Engineer: The target is cutinase CUT2 from Sordariomycetes, a fungal enzyme of the kind that breaks down plant cutin. Its sequence is: MQFSLSIATAILAATASAMPVLETRQTVGTTANEFTSGGCKDVVLLYARGTTQAGNMGQEPGPELGNALKARLGAARVAVQGVAYSASLLGNLNPGGAPANEATSFRTLIGQVASQCPNARIVVSGYSQGAALVHRAVEGATAAVRARIAAGVTFGDTQKQQDGGRIPGLDASKTLIICNTGDRVCEGTLIITAAHSGYGARAGEAVDFIAARV

The starting binder is a 126-residue nanobody: QVQLVESGGGLVQPGGSLRLSCVASGFTSEVSLLAVMGWFRQAPGKEREGLSRIPILSSSGTSYSDSVKGRFTISRDNAKNTVYLQMNSLKPEDTAVYYCARGDSFSPSSSGYDYWGQGTQVTVSS

Folding the sequences together gives this model.
């Protein structure tokens, strides 16, 4: 399902010659470092992309989620941060569906936001292997750090079945696991169907959930 | 109906090059994330040897056996459902029947591959 992502890059190149720089304070692409470069905002979204997706946000649904959240809450209130991890194919074979050392790095990032931004609402999110990374990061976090997480939202969650429809360590009231009908990864497999794509269309549902908790 | 068809074999002098192609057809759109295409070879009287493999859904994760690393390159064109093996610096010991295979478990061994082509002969003769 990587074929659809090339189209967006070509469209942007077509508009560059006749316009001033396309400045939008809110446009989230495949890379976002708004916490690490810009510091605290009212809401900090930490998002882990899927296997082999570009940048640190991937092509879908990370950018759609980030942009929809900014549209709903106001771009000045939201920092979108992609999680730096390899998103390697073999990472899916680790216990818990993602490498332990990369889950520890994500956990450290959550703790950094919590300590540096005492007034921020922290949202953790991920797609595919990135969802498994969310599970492992939160599961290994201290109670104090977990308490700082306002919401956890996953898409095409490769650990949904294995973890009983939960993100271990996060209250059910703070958890939303979004799985398209027919997405076999949500049933405990690594079989990729057409349903494993298209999660950008579910960004509004995710934003509704997040907005009620931040 | 699932089918893998190799082509591009033939006779070549030592030091020469060949490019093998493997066209895949009949596979469903439901693909294991771990699915892989591989190249194998079998010389007379020898065990089938794994040479290289490439994931179907990822651009990373290619691997090579030590016997061909640096001389052979696996690549893929998803639009054509085709996998290639570029073979350079060929030696007489590369003489074998070359097989394309597909597995859904990311296994390095031949037992992890469920679909096999009929093979194409490569002969390196001095």
């Amino acid at each position: 399902m990587q074929f659809s992502l090339s189209i967006a890059t070509a469209i942007l190149a077509a508009t560059a010659s006749a316009m001033p720089v396309l400045e939008t304070r809110q446009t989230v692409g495949t890379t976002a470092n708004e916490f690490t470069s810009g510091g605290c905002k009212d809401v900090v979204l930490l998002y882990a992309r899927g296997t082999t997706q570009a940048g640190n946000m991937g092509q879908e649904p990370g950018p759609e989620l980030g942009n929809a959240l900014k549209a709903r809450l106001g771009a000045a209130r939201v920092a979108v941060q992609g999680v730096a991890y390899s998103a390697s194919l073999l990472g899916n074979l680790n216990p818990g569906g993602a490498p332990a050392n990369e889950a520890t790095s994500f956990r450290t990032l959550i703790g950094q936001v919590a300590s540096q931004c005492p007034n921020a609402r922290i949202v953790v999110s991920g797609y595919s292997q990135g969802a498994a990374l969310v599970h492992r990061a939160v599961e290994g976090a201290t109670a104090a750090v977990r308490a700082r997480i306002a919401a956890g939202v996953t898409f095409g969650d490769t650990q949904k079945q294995q973890d009983g429809g939960r993100i271990p360590g996060l209250d059910a009231s703070k958890t939303l696991i979004i799985c398209n009908t027919g997405d076999r990864v949500c049933e405990g497999t690594l079989i990729i169907t057409a349903a494993h794509s298209g999660y950008g269309a579910r960004a509004g549902e995710a934003v509704d959930f997040i907005a009620a908790r931040v | 109906q699932v089918q893998l068809v190799e082509s591009g074999g033939g006779l070549v002098q030592p030091g020469g090059s060949l490019r093998l192609s493997c066209v895949a057809s009949g596979f469903t759109s439901e693909v294991s994330l771990l699915a892989v295409m591989g190249w194998f070879r079998q010389a007379p009287g020898k065990e089938r040897e794994g040479l290289s493999r490439i994931p179907i859904l990822s651009s990373s994760g290619t691997s090579y056996s030590d016997s061909v690393k640096g001389r052979f390159t696996i690549s893929r064109d998803n639009a054509k459902n085709t996998v290639y093996l570029q073979m350079n610096s060929l030696k007489p010991e590369d003489t074998a029947v070359y097989y394309c295979a597909r597995g859904d478990s990311f296994s390095p061994s031949s037992s992890g591959y469920d679909y096999w082509g009929q093979g194409t002969q490569v002969t390196v003769s001095s």

Where does it sit?

Analyst: On a largely hydrophobic site that includes the target's helical L89, L90, N92 and L93 and its loop from L190 to T193. All structures and mutation effects here are inferred from predictions, not measured. Numbering runs sequentially along each chain, without an antibody scheme.

In the binder's CDR1, V31 and L33 form backbone hydrogen bonds with target I192 and L190, respectively. Binder E30 rests on target T193, and binder L34 on target L89, L93 and L190. P55 and L57 in CDR2 and F106 in CDR3 add nonpolar contacts.

Engineer: If we introduce L to Y at position 57, should we expect the binder to improve?

Analyst: No, expect a decline. Binder L57 lies against target I192, whereas the tyrosine candidate cannot be placed reliably. A larger ring with a polar tip may suit that aliphatic surface less well.

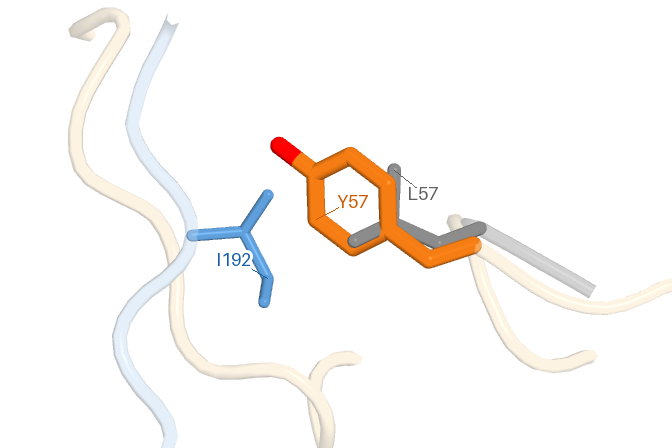
L to Y at position 57 beside target I192, with the old side chain gray, the new one orange and the target blue. Here and below, any dashes link polar atoms that lie close in one sampled model; some don't hold up in repeat predictions, and the text doesn't count them.

Engineer: Do L to V at position 33, P to Q at position 55 and F to P at position 106 make a better or a worse binder?

Analyst: A far worse one is predicted. All three original residues touch target L89, and binder L33 also reaches target N92, L190 and I192. No dependable arrangement emerges afterward, plausibly because shorter or more polar side chains leave this hydrophobic patch poorly covered.

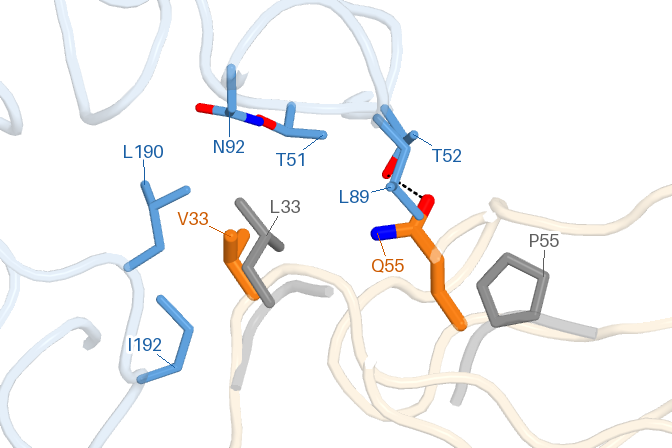
L to V at position 33 and P to Q at position 55, with target L89, N92, L190 and I192.

Engineer: What do V to Y at position 31 and L to Y at position 33 do to the strength of the complex?

Analyst: They are predicted to weaken it greatly. Both positions originally hydrogen-bond to the target loop's backbone, and the candidate's placement is uncertain. Two added rings might disturb that pairing, but neither can be blamed alone.

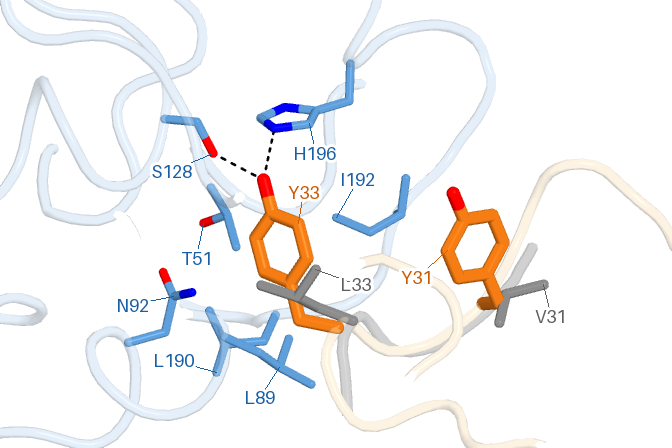
V to Y at position 31 and L to Y at position 33, with target L89, L190 and I192.

Engineer: Describe the change in predicted affinity from V to W at position 31, L to W at position 33 and F to I at position 106.

Analyst: Predicted affinity falls sharply. The model no longer settles on a binding mode, leaving the backbone pairing and binder position 106's contact with target L89 and L90 in doubt. Crowding by the tryptophans is one possible cause.

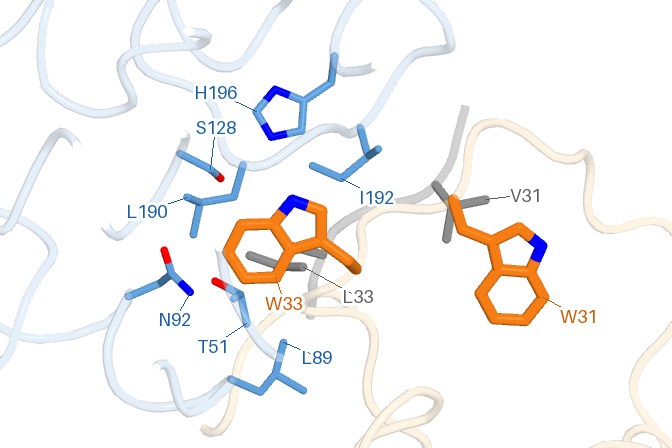
V to W at position 31 and L to W at position 33, with target L89, L190 and I192.

Engineer: Should we expect improvement from S to G at position 29, S to T at position 32 and S to M at position 60?

Analyst: No, expect a decline. These serines only graze the target: S29 at I192, S32 along L190 to I192, and S60 at T52. Such faint contacts do not explain why the candidate lacks a trustworthy fit.

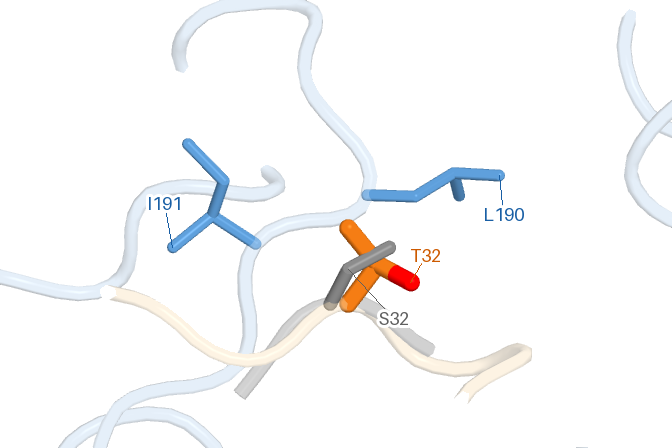
S to T at position 32, with target L190 and I191.

Engineer: Is the binder better or worse with S to R at position 60?

Analyst: Neither; it is predicted to stay comparable, so the starting design remains the parent sequence. Arginine leans on target T52 more fully than serine does, but lies near the target's R49. Repulsion between positive charges may cancel the added packing.

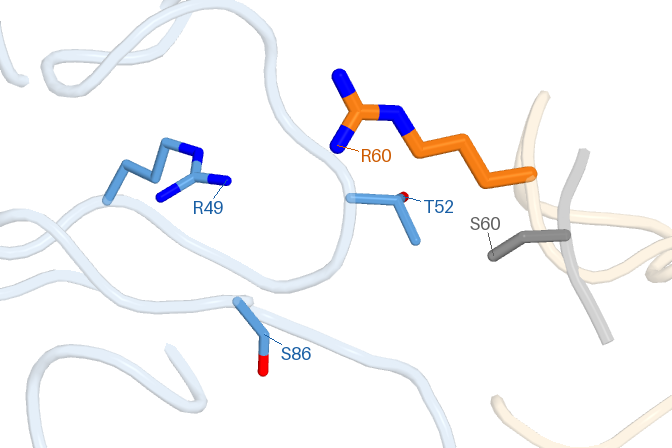
S to R at position 60, with target R49, T52 and S86.

Engineer: What do S to D at position 29 and S to D at position 60 do to the complex?

Analyst: They strengthen it in the prediction, and this candidate becomes the parent sequence. Binder D29 only brushes target I192, as serine does, while binder D60 settles against target T52. Arginine makes that contact without benefit, so negative charge may matter, though the two mutations are not separated.

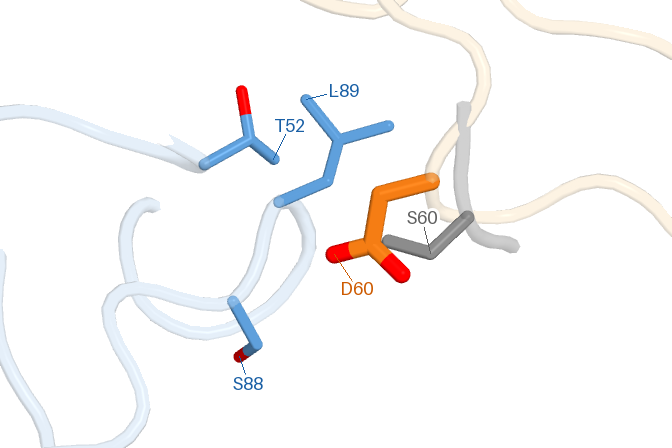
S to D at position 60, with target T52, S88 and L89.

Engineer: How does predicted affinity respond to S to F at position 32, S to Y at position 58 and D to S at position 60?

Analyst: It rises, and all three are carried forward. Where the serines make only glancing contact, binder F32 now covers target L190, and binder Y58 spans target T51, T52 and L89. Position 60 largely lets go of target T52. The rings probably bury enough surface to outweigh that loss.

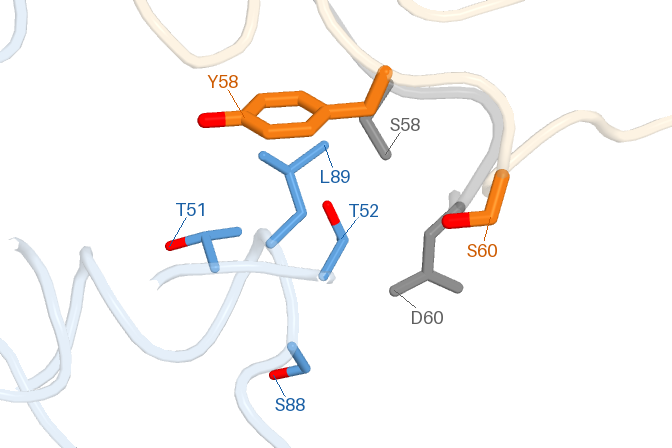
S to Y at position 58 and D to S at position 60, with target T51, T52 and L89.

Engineer: If we introduce L to Y at position 33 alone, should the binder improve?

Analyst: Yes, improvement is expected, and Y33 joins the parent sequence. It keeps leucine's backbone bond to target L190 and its packing with N92, L190 and I192. It also contacts target L89 and hydrogen-bonds to that residue's backbone, although binder P55 loses its packing there.

Tyrosine offers a hydrophobic ring plus a hydroxyl, which likely explains the gain. Its earlier failure may reflect the accompanying tyrosine at position 31 or the different parent sequence.

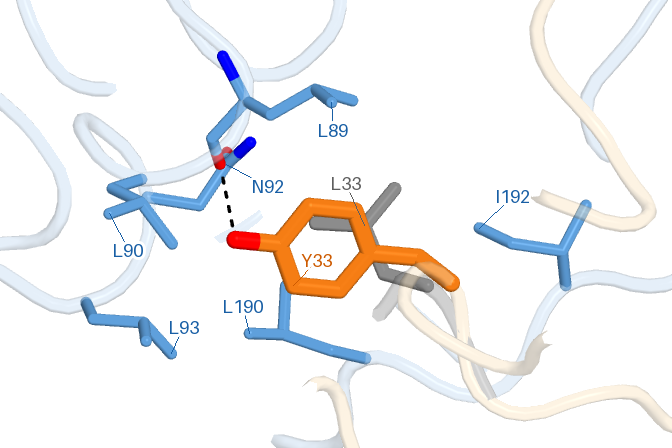
L to Y at position 33, with target L89, N92, L190 and I192.

Engineer: Do S to D at position 59, F to L at position 106 and P to L at position 108 give a better or a worse binder?

Analyst: A better binder is predicted, and it becomes the parent sequence. Binder L106 meets target L89 and L90 just as phenylalanine does. Positions 59 and 108 have no consistent target contact before or after, and binder L34 loses target L93. The contacts do not explain this gain.

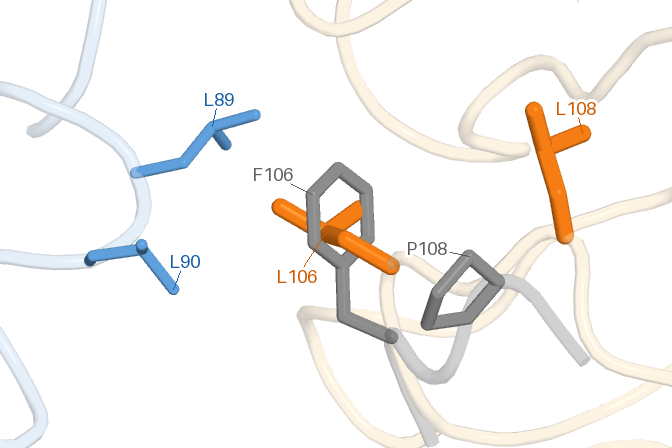
F to L at position 106 and P to L at position 108, with target L89 and L90.

Engineer: What happens to the complex's strength with D to S at position 29, F to N at position 32 and Y to L at position 33?

Analyst: Its computed strength drops steeply. Position 29 stays peripheral, but binder N32 merely skims target L190 and I191, and binder L33 lacks tyrosine's hydrogen bond to target L89 and its contact with L93. Binder L34 and P55 regain target L93 and L89, respectively, apparently too little to replace the rings.

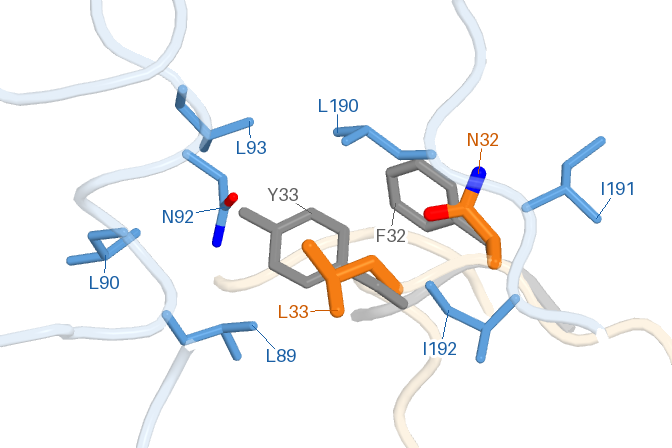
F to N at position 32 and Y to L at position 33, with target L89, L93, L190 and I191.

Engineer: Describe predicted affinity after Y to L at position 33, L to F at position 57 and Y to S at position 58.

Analyst: It falls a long way. The binder shifts, the hydrogen bond to target L89 disappears, and binder S58 scarcely reaches target T52 and L89. Binder F57 keeps the contact with target I192, and binder L34 and P55 again recover their old packing. Losing both tyrosines is a likely cause, though F57 may contribute.

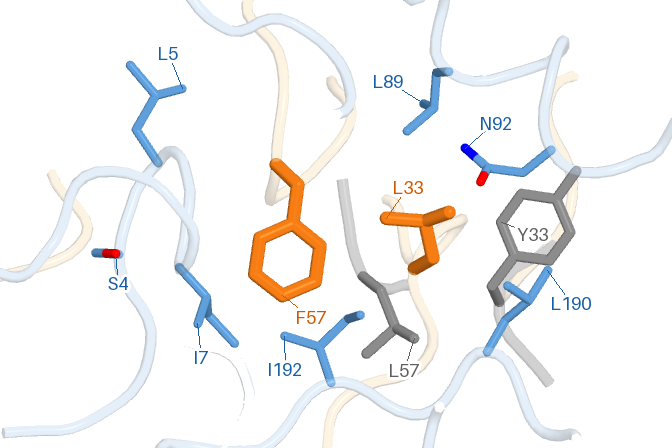
Y to L at position 33 and L to F at position 57, with target L89, N92, L190 and I192.

Engineer: Should we expect a gain from P to L at position 55 and L to R at position 106?

Analyst: No, expect a large decline. In the parent sequence, P55 just brushes target L89, while L106 nestles against target L89 and L90. The candidate has no reliable placement. A charge beside those leucines is plausibly costly, but its effect is not isolated.

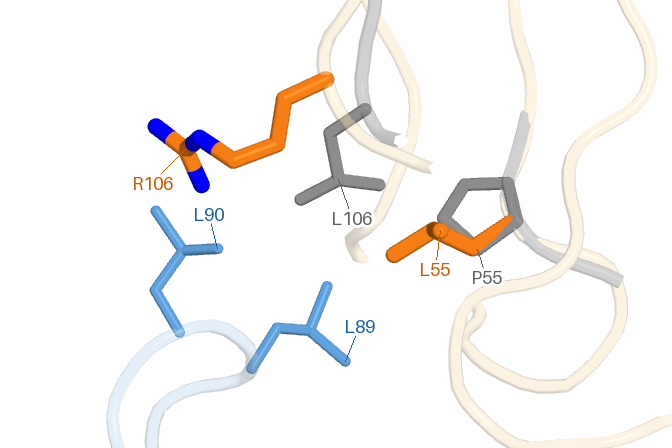
P to L at position 55 and L to R at position 106, overlaid on the parent sequence's pose, with target L89 and L90.

Engineer: Is the binder better or worse with D to M at position 29, L to I at position 34 and G to L at position 61?

Analyst: Much worse, by prediction. Beforehand, binder L34 rests on target L89, G61 grazes the same residue, and D29 skirts target I192 and T193. The new contacts are uncertain. Branching near the backbone at position 34, or losing glycine's flexibility, could distort the binding loops.

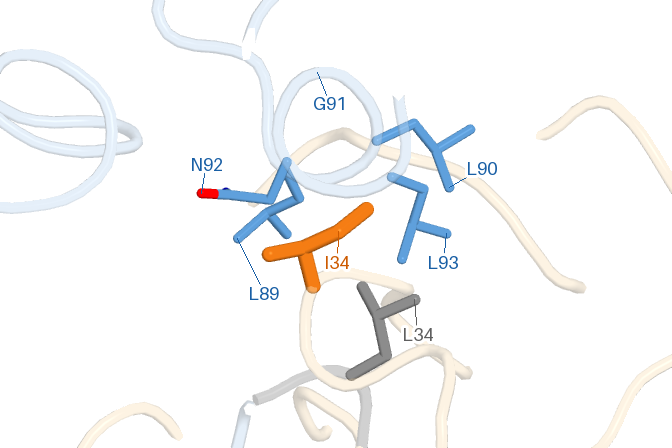
L to I at position 34, with target L89 through L93.

Engineer: What do V to L at position 31 and Y to H at position 58 do to the complex?

Analyst: They are expected to weaken it substantially. Yet binder L31 keeps the backbone bond to target I192, and binder H58 still touches target T51, T52 and L89, even adding a hydrogen bond to T52. The contacts leave the loss unexplained; an extra hydrogen bond does not guarantee improvement.

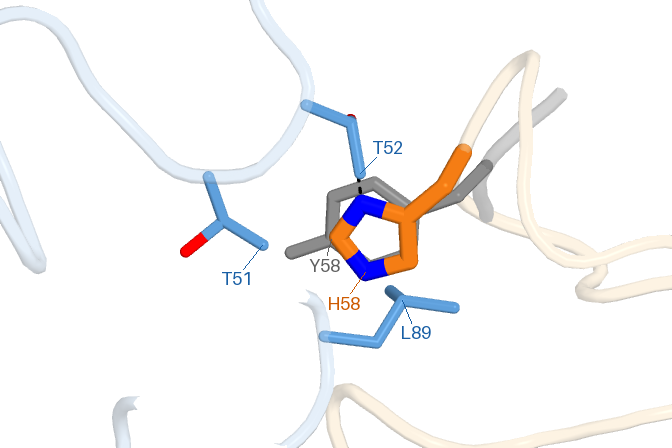
Y to H at position 58, with target T51, T52 and L89.

Engineer: How does predicted affinity change with F to V at position 32?

Analyst: It falls sharply. Binder F32 lies on target L190, and with valine the model cannot position the binder confidently. This single mutation suggests that hydrophobicity alone is insufficient: the ring's reach may matter, or valine's branching may disturb the neighboring backbone bonds.

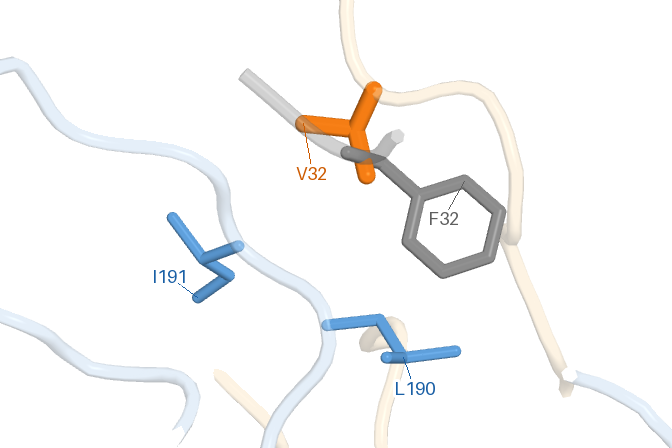
F to V at position 32, with target L190 and I191.

Engineer: Should the binder improve with D to S at position 29, Y to R at position 33 and G to K at position 61?

Analyst: No, expect a steep decline. Binder D29 and G61 touch the target only lightly, but Y33 bridges its helix and loop, and the candidate finds no convincing fit. Arginine probably suits that nonpolar space poorly, though all three mutations also make the binder more positive.

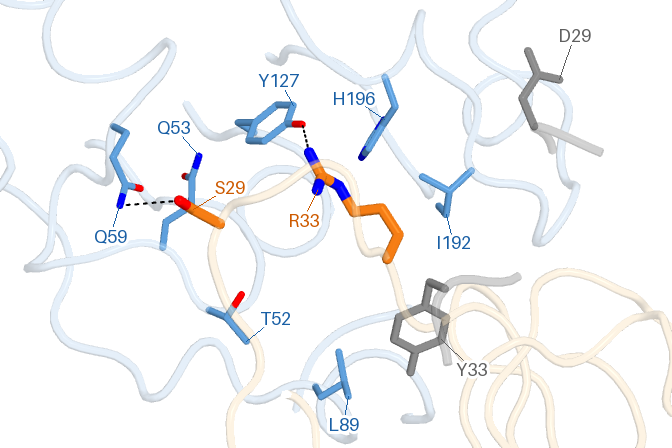
Y to R at position 33 and D to S at position 29, with target T52, L89, Y127 and I192.

Engineer: Do E to W at position 30, L to I at position 34 and Y to L at position 58 make a better or a worse binder?

Analyst: A far worse binder is predicted. In the parent sequence, E30 forms a salt bridge with target R184 and touches T193, while L34 and Y58 both meet target L89. The candidate's geometry is unresolved. Tryptophan cannot keep the salt bridge, and leucine may not span target T51, T52 and L89, but the blame cannot be divided.

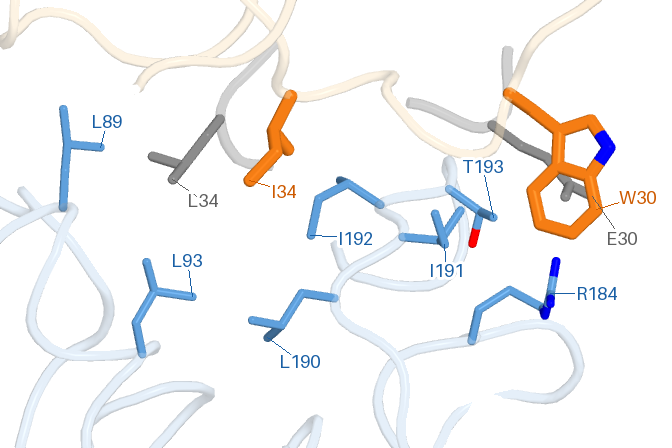
E to W at position 30 and L to I at position 34, overlaid on the parent sequence's pose, with target L89, R184 and T193.

Engineer: Which design is best overall?

Analyst: The one that differs from the start by carrying D29, F32, Y33, Y58, D59, L106 and L108, with position 60 back to serine. It is predicted to be far better than the start, with a confidently modelled interface: QVQLVESGGGLVQPGGSLRLSCVASGFTDEVFYLAVMGWFRQAPGKEREGLSRIPILYDSGTSYSDSVKGRFTISRDNAKNTVYLQMNSLKPEDTAVYYCARGDSLSLSSSGYDYWGQGTQVTVSS

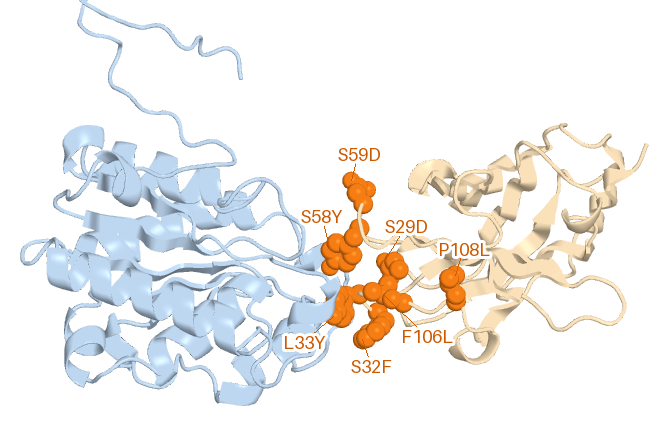
The whole final complex, with the target pale blue, the binder pale orange and side chains that differ from the start as orange spheres.

Engineer: What does this target want from a binder?

Analyst: The predictions favor a CDR1 that pairs with the target loop's backbone through positions 31 and 33. Single mutations give the clearest support for phenylalanine at 32, over target L190, and tyrosine at 33, which combines hydrophobic packing with a hydrogen bond to target L89. Leucine at 57, against target I192, is preferred to tyrosine.

With less certainty, because the mutations come in groups, they favor glutamate at 30 facing target R184, a compact valine at 31, tyrosine at 58 across target T51, T52 and L89, and leucines at 34 and 106 beside target L89.

They disfavor shrinking the aromatic residues at 32, 33 and 58, and combinations that enlarge position 31, put isoleucine at 34, or bring arginine to the hydrophobic patch at 33 or 106.